Mutations in an antibody Fv modeled against a DUF6894 domain-containing protein

The target was a DUF6894 domain-containing protein from Hyphomicrobiales.

Target sequence: MPRYFLHIRDRDGFTEDAEGAEFEGLAQAVAAAIVGARDILAEQIEEGRPLDGDRIEICDEGGALVETVRFADIVEIKPSFRRY

Starting heavy and light chains, each numbered sequentially: VH: QVQLLESGGKLVKPGGSLRLSCAASGFTFSDYSMIWIRQAPGKGLEWISYISSDGDSTIYADSLMGRFTISRDNAKNSLYLQMNSLRTEDTAVYYCARRGYITLGGGGVVIGFDHWGQGTLVTVSS VL: DIVMTQSPLSLPVTPGEPASISCRSSQSDRRRRYNTLLEWYLQKPGQSPQLLIYLVRDRFSGVPDRFSGSGSGTDFTLKISRVEAEDAGVYYCMQDFDMKYTFGGGTKVEIK

Computed backbone of the complex, before any changes:
């Protein structure tokens, strides 16, 4: 199972995810990042901090950036379900 | 519409073997990861195994590793569970389930086990 | 190993009244970036489980808005604002993390 690292980047710096976790694939890692971003965003609003490019950067084991979940984007998360 | 149908559950003796099947229809089976979950009579849900959409990755619950083998045949839209060295505590209804996901911002996001079969009963008894 | 603990185990409810079910993960030292993917499932009598809530708080397609999920870290809640007769059954939370899928023990909602 692939391992991904969910790093937090904001105006003040970089918080490393040193251990990472195993995921089914990128779609599960993105799901985890969305939940994490919602929690961090709620805390930042309580602290009065503006949104300023804050994001979770998802990296693979080789250190390559494979996806980014931007805090500004999760305000409008509206899932689209496929019709069968 | 999405349908999953388990089969193969029956009475077997301890130490025996059994192969369960799950027939899939109403969706592109080869696009989805699949899961087996069981429920002992009067008990809760227990995850057993996971298989990726292409069949290349498999994971098992720690307590079951080595006795059970998950597999799939995408040409036949079928999921399988081979169960060996069966024990009385393996008595349960066995469900297959699909790992759902949605498209969001150009990528996929996992949403849970969105479709389940009706289950097939395995009884392990002398 | 992670254990998901639900409370209460049994919840008798009068139709029209609210219900609240709690789910707690035994993982006490959670790093912020390893948030639990938490889902809720309902198993009605004689039926297979069905997905209600994913991503802690998002309702699955077709789930009525009287169901809501909340929580973070290790503590999660499912609320039903006004219980209806068809809501009877066993509710399970499930943690989905690090290639482990751990169900809670279940909460049986009974109509009284």
């Amino acid at each position: 199972m692939p391992r991904y690292f969910l790093h937090i980047r904001d105006r003040d710096g970089f918080t490393e995810d040193a251990e990472g976790a195993e995921f089914e694939g990128l779609a599960q890692a993105v799901a985890a990042a969305i939940v994490g971003a919602r929690d961090i965003l709620a805390e930042q609003i309580e602290e009065g901090r503006p949104l300023d490019g804050d994001r979770i950067e998802i990296c693979d084991e080789g250190g390559a950036l494979v996806e980014t979940v931007r805090f500004a984007d999760i305000v409008e998360i509206k899932p689209s379900f496929r019709r069968y | 519409q999405v349908q999953l149908l388990e089969s193969g559950g029956k009475l077997v003796k301890p130490g025996g073997s059994l192969r369960l099947s799950c027939a899939a229809s109403g969706f592109t089976f080869s696009d989805y990861s699949m899961i087996w979950i069981r429920q002992a009579p009067g008990k809760g849900l227990e995850w057993i195994s996971y298989i990726s959409s292409d069949g290349d990755s498999t994971i098992y619950a720690d307590s079951l590793m080595g006795r059970f083998t998950i597999s799939r045949d995408n040409a036949k839209n079928s999921l399988y569970l081979q169960m060996n060295s069966l024990r009385t505590e393996d008595t349960a209804v066995y469900y297959c389930a699909r790992r759902g996901y949605i498209t969001l911002g150009g990528g996929g996001v996992v949403i849970g086990f969105d479709h389940w079969g009706q289950g097939t009963l395995v009884t392990v008894s002398s | 190993d992670i254990v998901m603990t639900q409370s209460p185990l049994s919840l008798p409810v009068t139709p029209g009244e609210p219900a609240s079910i709690s789910c707690r993960s035994s993982q006490s030292d959670r790093r912020r970036r390893y948030n639990t993917l938490l889902e809720w499932y309902l198993q009605k009598p004689g039926q297979s489980p069905q997905l209600l809530i994913y991503l802690v708080r998002d309702r699955f397609s077709g789930v009525p808005d009287r169901f809501s999920g909340s929580g973070s870290g290790t503590d999660f809640t499912l609320k039903i604002s006004r219980v209806e007769a068809e809501d009877a059954g066993v509710y399970y939370c499930m943690q989905d993390f690090d290639m482990k899928y751990t169900f809670g023990g279940g909460t049986k909602v009974e109509i009284k």

All structures were computed, and every binding outcome is a prediction from a modeled interface rather than a measurement.

The first round changed light leucine 55 to glutamate, and the variant was predicted to bind far worse. Light Leu55, in CDR-L2, had rested against target Ala31 and Val35, whereas the variant could not be placed on the target with confidence. A carboxylate was probably costly to bury against this nonpolar helix face. The starting design remained the parent sequence, the best so far and the basis for the next mutation.

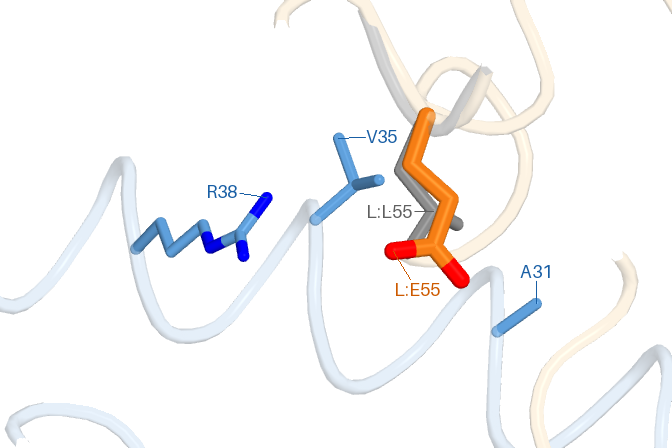
Light leucine 55 to glutamate, overlaid on the earlier pose near target Ala31, Val35 and Arg38, with the old side chain gray, the new one orange and target residues blue. These views use one predicted model apiece and draw its polar contacts as dashes; the description keeps to bonds found in a majority of the models.

The predicted consequence of heavy glycine 107 to tyrosine, in round 2, was strengthened binding. The CDR-H3 glycine had made no lasting contact. The tyrosine lay against target Val30, Glu67, Thr68, Val69 and Asp73, and hydrogen bonded to Asp73 and the backbone of Thr68 and Arg70. Its ring and hydroxyl appeared to suit this unused, partly polar site between helix and strand. The variant became the parent sequence.

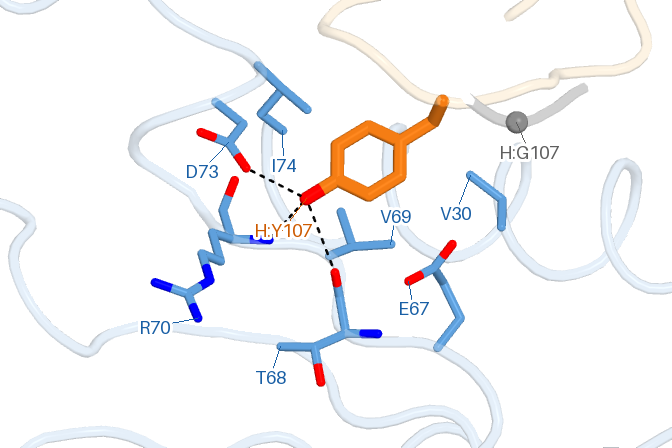
Heavy glycine 107 to tyrosine, with target Val30, Glu67 to Arg70, Asp73 and Ile74.

In round 3, heavy arginine 99 to tyrosine made the Fv a much poorer predicted binder than the parent sequence. The CDR-H3 arginine had formed a salt bridge with target Glu24, but the neutral tyrosine only grazed target Gln28. The pose moved, and heavy Val110 lost its backbone hydrogen bond to target Ala27, suggesting that the charge pair helped position the loop. The mutation was discarded.

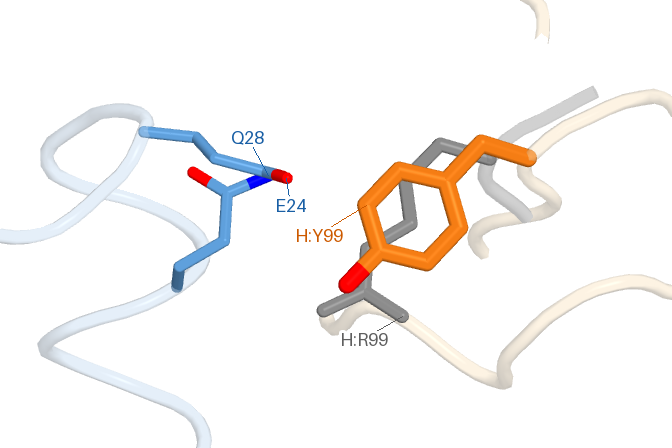
Heavy arginine 99 to tyrosine, with target Glu24 and Gln28.

With heavy tyrosine 101 changed to phenylalanine in round 4, the Fv was expected to bind more loosely. Both rings touched target Ala27 from CDR-H3. Light Arg33 gained contacts with target Leu6 and Asp17, while light Asn35 lost target Val35. These changes did not clearly explain the decline, and the tyrosine was retained.

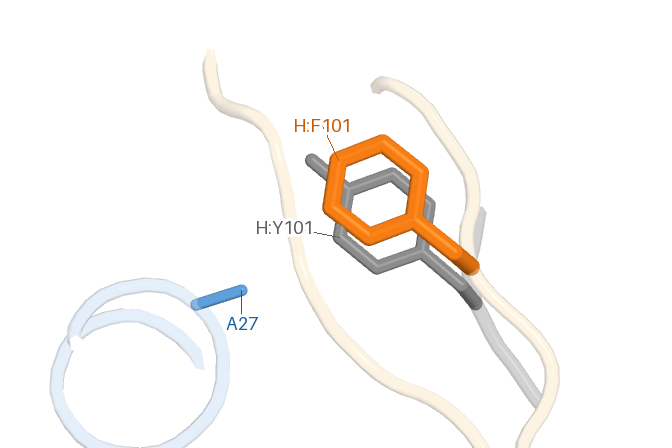
Heavy tyrosine 101 to phenylalanine, with target Ala27.

Round 5 changed heavy tyrosine 107 to isoleucine, giving a weaker predicted binder than the parent sequence. Isoleucine still reached target Val30 and Glu67 but lost the rest of the tyrosine's packing and its hydrogen bonds. A shorter, purely hydrophobic side chain seemed unable to make full use of the site, and heavy Tyr107 stayed.

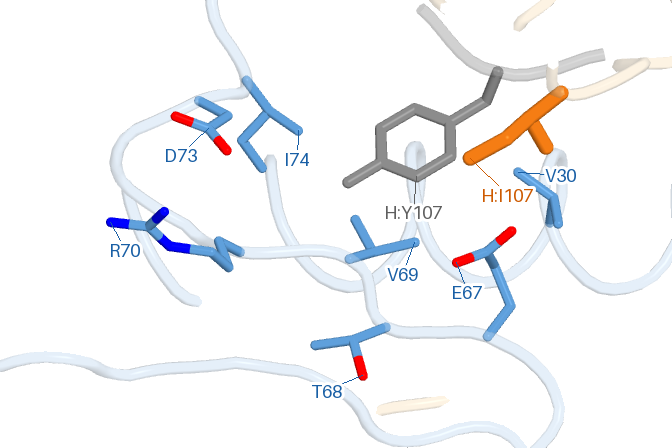
Heavy tyrosine 107 to isoleucine, with target Val30, Glu67 to Arg70, Asp73 and Ile74.

Given light tyrosine 34 to phenylalanine in round 6, the model expected improved binding. The CDR-L1 tyrosine had touched target Leu6, Asp17 and Gly20 and hydrogen bonded to Asp17. Phenylalanine kept Leu6 but otherwise settled against target Gly36 and Ile56, so removing the hydroxyl probably let the ring occupy a more hydrophobic site. Light Asn35 lost its hydrogen bond to target Asp39, but salt bridges formed from light Arg33 to target Glu43 and from light Asp98 to target Arg3. This variant became the parent sequence.

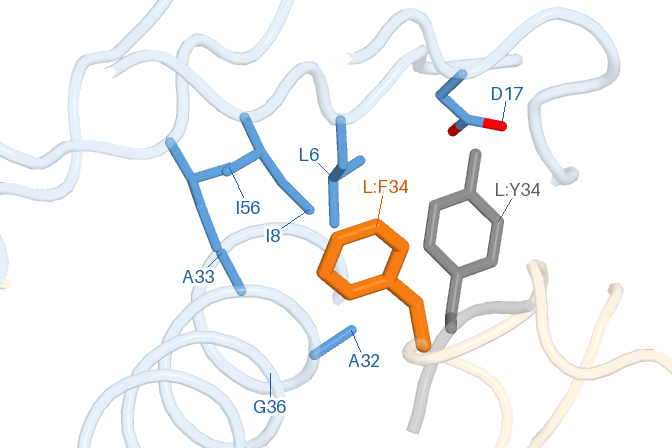
Light tyrosine 34 to phenylalanine, with target Leu6, Ile8, Asp17, Gly36 and Ile56 among the surrounding residues.

For light aspartate 29 to asparagine, in round 7, the modeled interface was worse. The CDR-L1 aspartate had sat near the similarly charged target Glu19, and asparagine made no consistent contact. Relieving that repulsion might have helped, and the contacts left the decline largely unexplained, although light Arg57 did approach the like charge of target Arg38. The mutation was dropped.

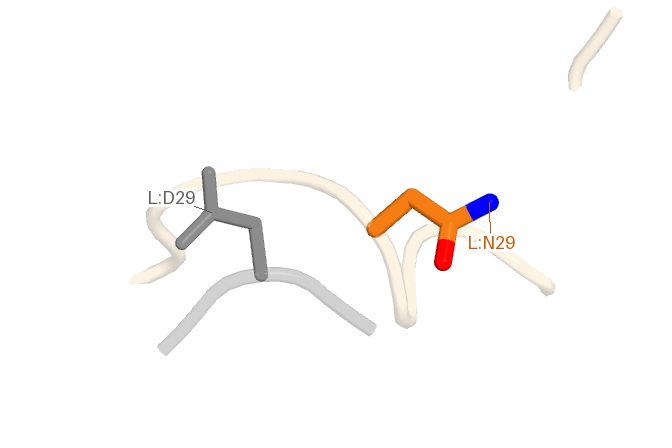
Light aspartate 29 to asparagine, with the old binder overlaid on the new pose and no target residue near enough to draw.

Round 8 repeated heavy arginine 99 to tyrosine on the updated parent sequence, and the predicted result was weakened binding. Tyrosine again gave up the salt bridge to target Glu24 for a marginal contact with target Gln28, and the backbone bond from heavy Val110 to target Ala27 disappeared. The salt bridges gained in round 6 were also lost. The arginine was kept, its value apparently holding in both backgrounds.

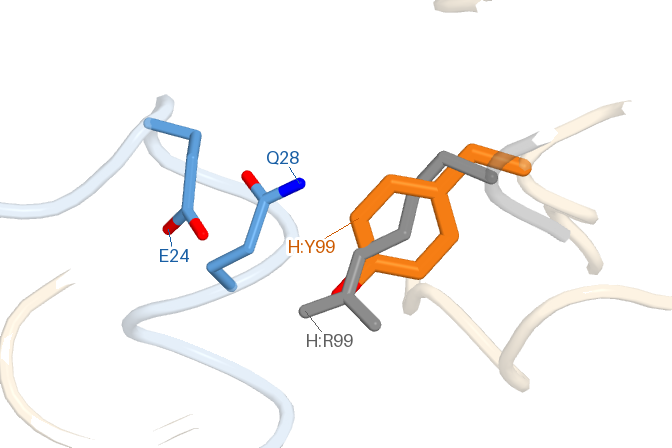
Heavy arginine 99 to tyrosine in the updated parent sequence, with target Glu24 and Gln28.

Relative to the parent sequence, light leucine 55 to aspartate in round 9 made the Fv a far poorer predicted binder. The leucine's contact with target Ala31 and Val35 gave way to a complex with no reliable pose, and the mutation was rejected. Acids of both lengths had now fared badly here despite the nearby target Arg38, consistent with a need for nonpolar packing.

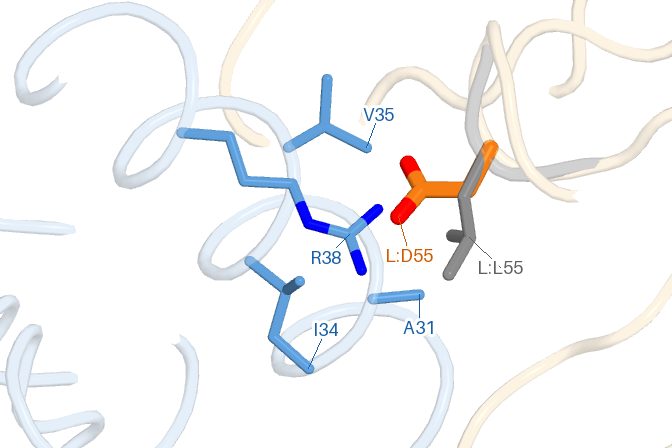
Light leucine 55 to aspartate, overlaid on the earlier pose near target Ala31, Ile34, Val35 and Arg38.

Once heavy tyrosine 50 was changed to glutamine in round 10, the Fv was predicted to bind much more loosely. The CDR-H2 ring had packed against target Met1 and Glu24, whereas glutamine offered only a hydrogen bond to Glu24. Light Arg32 and Met99 also gained hydrogen bonds to the target backbone, but these apparently could not replace the broad aromatic surface. The tyrosine remained.

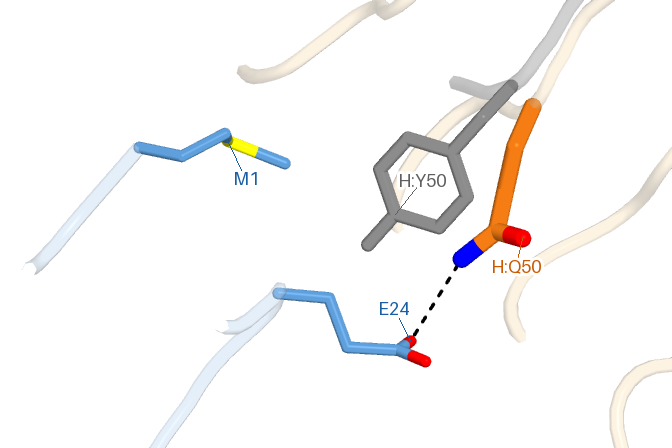
Heavy tyrosine 50 to glutamine, with target Met1 and Glu24.

In round 11, the variant with light methionine 99 to tyrosine was computed to be a weaker binder than the parent sequence. The CDR-L3 methionine had spanned target Met1, Glu22, Phe23 and Glu24, while tyrosine retained only Met1 and Glu22. Heavy Tyr50 and Ser57 also lost contact with target Met1. A flexible side chain probably fitted this shared site better than a rigid ring, and the methionine was kept.

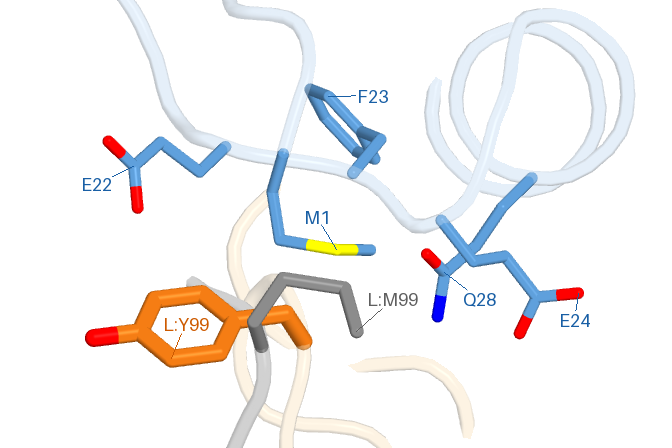
Light methionine 99 to tyrosine, with target Met1, Glu22, Phe23, Glu24 and Gln28.

For heavy valine 110 to tryptophan in round 12, the model expected greatly diminished binding. Both residues, in CDR-H3, touched target Ala27 and Gln28 and made the same backbone hydrogen bond to Ala27. Light Arg57 again neared target Arg38, but the contacts did not account for so large a loss. Crowding by the indole ring was one possibility. The mutation was not carried forward.

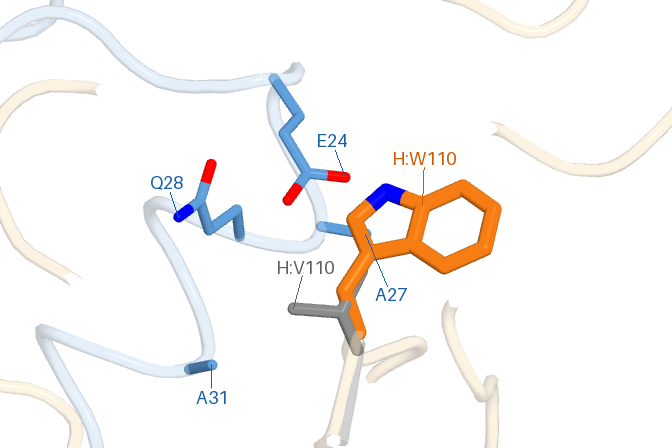
Heavy valine 110 to tryptophan, with target Glu24, Ala27, Gln28 and Ala31.

With light phenylalanine 97 to valine, in round 13, the modeled interface bound about as well as before. The CDR-L3 ring had touched target Ala21, and valine made no persistent contact. Light Arg31 gained a salt bridge to target Glu19 as light Asp98 lost its bridge to target Arg3. The ring's contact seemed dispensable, but without a gain the parent sequence stood.

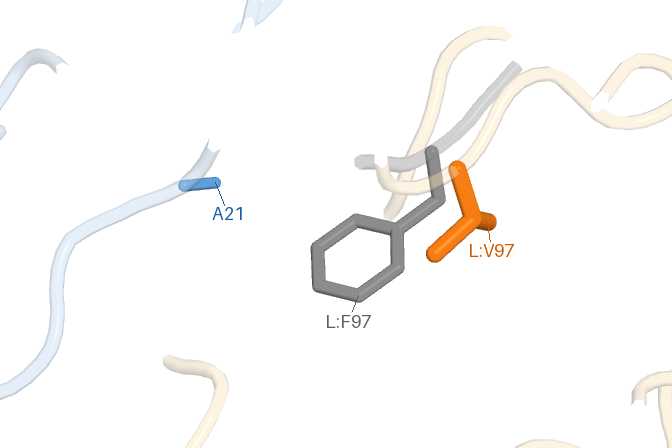
Light phenylalanine 97 to valine, with target Ala21.

The predicted consequence of heavy arginine 99 to aspartate, in round 14, was severely weakened binding. The arginine's salt bridge with target Glu24 was removed, and no dependable pose emerged. Reversing the charge presumably turned attraction into repulsion, in keeping with the losses seen when tyrosine neutralized it. The variant was discarded.

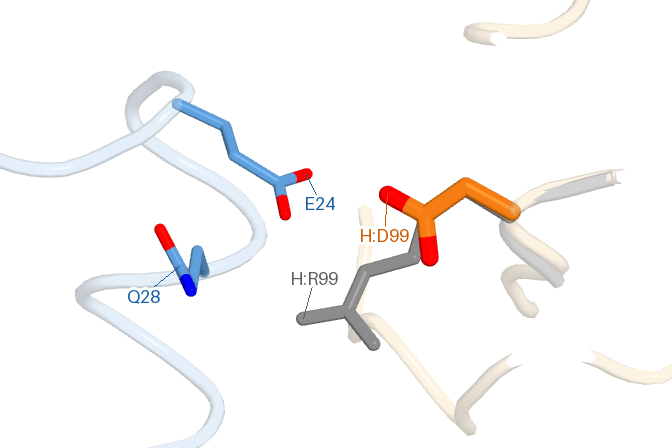
Heavy arginine 99 to aspartate, overlaid on the earlier pose near target Glu24 and Gln28.

In round 15, light arginine 33 to tyrosine left the Fv a roughly equivalent predicted binder. The CDR-L1 arginine had touched target Ile40 and formed a salt bridge with target Glu43. Tyrosine hydrogen bonded to Glu43 and extended the packing to target Ile8 and Asp39, while light Asp98 lost its bridge to target Arg3. Broader packing may have offset the lost charge pairs. The parent sequence was unchanged.

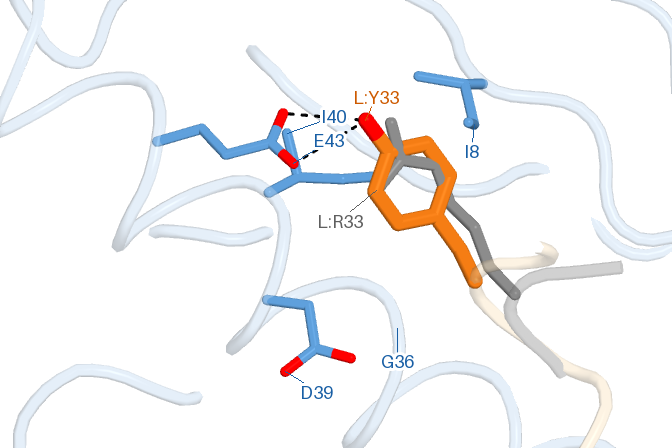
Light arginine 33 to tyrosine, with target Ile8, Gly36, Asp39, Ile40 and Glu43.

After light leucine 37 was changed to valine in round 16, the Fv was expected to bind much as before. The CDR-L1 leucine had covered target Ala31 and Ala32, and valine reached only Ala32. Heavy Val109 took over the contact with target Ile34 from heavy Leu104. The helix face appeared to tolerate a smaller hydrophobic residue here, but the mutation was not adopted.

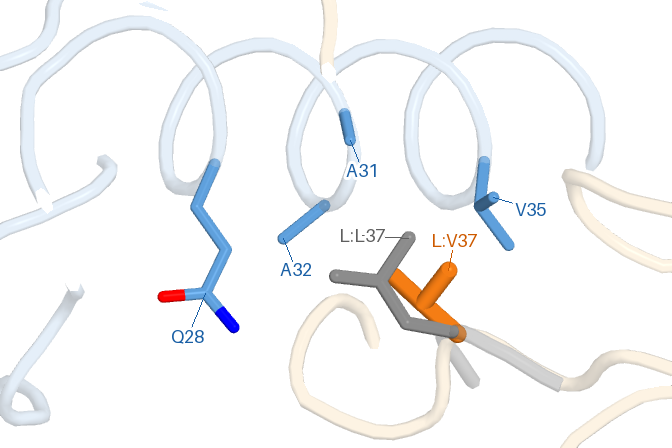
Light leucine 37 to valine, with target Gln28, Ala31, Ala32 and Val35.

Round 17 changed heavy leucine 104 to isoleucine, giving a predicted binder about as good as the parent sequence. Both isomers packed from CDR-H3 against target Ile34, so branching seemed to matter little. The bridge from light Asp98 to target Arg3 again vanished without evident cost. The leucine was retained.

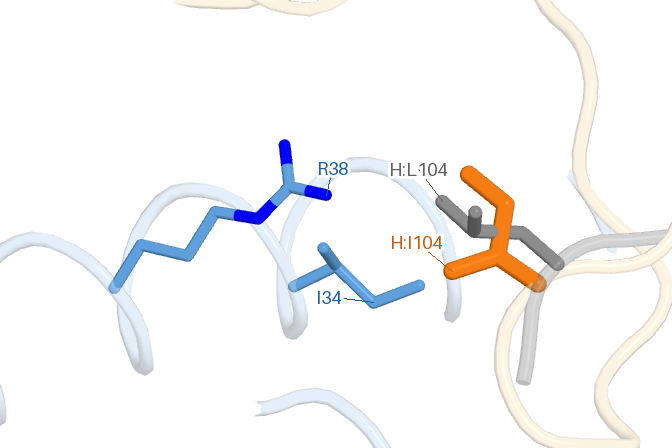
Heavy leucine 104 to isoleucine, with target Ile34 and Arg38.

Given heavy valine 109 to glycine in round 18, the model expected diminished binding. The CDR-H3 valine had rested on target Val30 and Ala31, whereas glycine only brushed target Ala27. Neighboring heavy Val110 lost its backbone hydrogen bond to Ala27. Removing the side chain probably both reduced packing and loosened the loop, and the mutation was rejected.

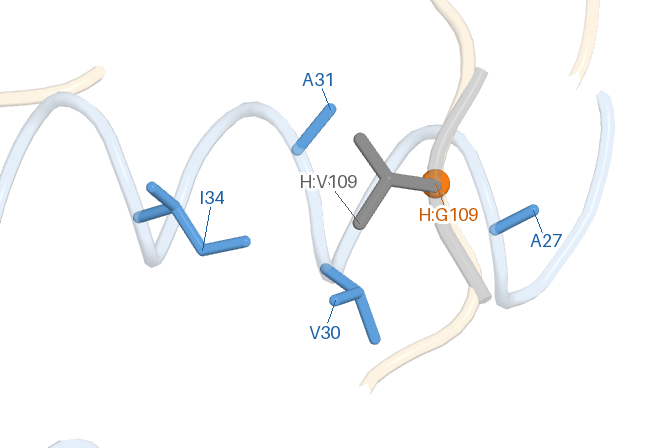
Heavy valine 109 to glycine, with target Ala27, Val30, Ala31 and Ile34.

The best design overall was the round 6 variant, carrying heavy glycine 107 to tyrosine and light tyrosine 34 to phenylalanine. It had a confidently modeled interface and was predicted to bind far better than the starting design.

Final sequences: VH: QVQLLESGGKLVKPGGSLRLSCAASGFTFSDYSMIWIRQAPGKGLEWISYISSDGDSTIYADSLMGRFTISRDNAKNSLYLQMNSLRTEDTAVYYCARRGYITLGGYGVVIGFDHWGQGTLVTVSS VL: DIVMTQSPLSLPVTPGEPASISCRSSQSDRRRRFNTLLEWYLQKPGQSPQLLIYLVRDRFSGVPDRFSGSGSGTDFTLKISRVEAEDAGVYYCMQDFDMKYTFGGGTKVEIK

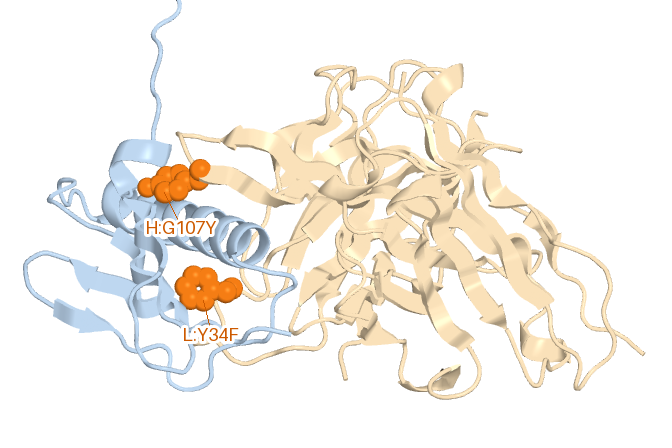
The whole final complex, with the target pale blue, the binder pale orange and the side chains that differ from the start as orange spheres.

Overall, the predictions favored nonpolar cover of the target helix around Val30, Ala31 and Val35, supplied by light Leu55 and heavy Val109, with the compact heavy Val110 beside target Ala27. They favored tyrosine at heavy 107, where ring packing combined with hydrogen bonds around target Thr68 to Asp73, and phenylalanine at light 34 against target Leu6, Gly36 and Ile56. The patch around target Met1 and Glu24 was best served by a positive charge at heavy 99, an aromatic ring at heavy 50 and a flexible methionine at light 99. Heavy Tyr101 and light Asp29 were also preferred, for unclear reasons, while light 33, 37 and 97 and heavy 104 tolerated the substitutions tried. The predictions disfavored acids at light 55, loss or reversal of the charge facing target Glu24, smaller side chains at heavy 50, 107 and 109, and bulky rings at heavy 110 and light 99.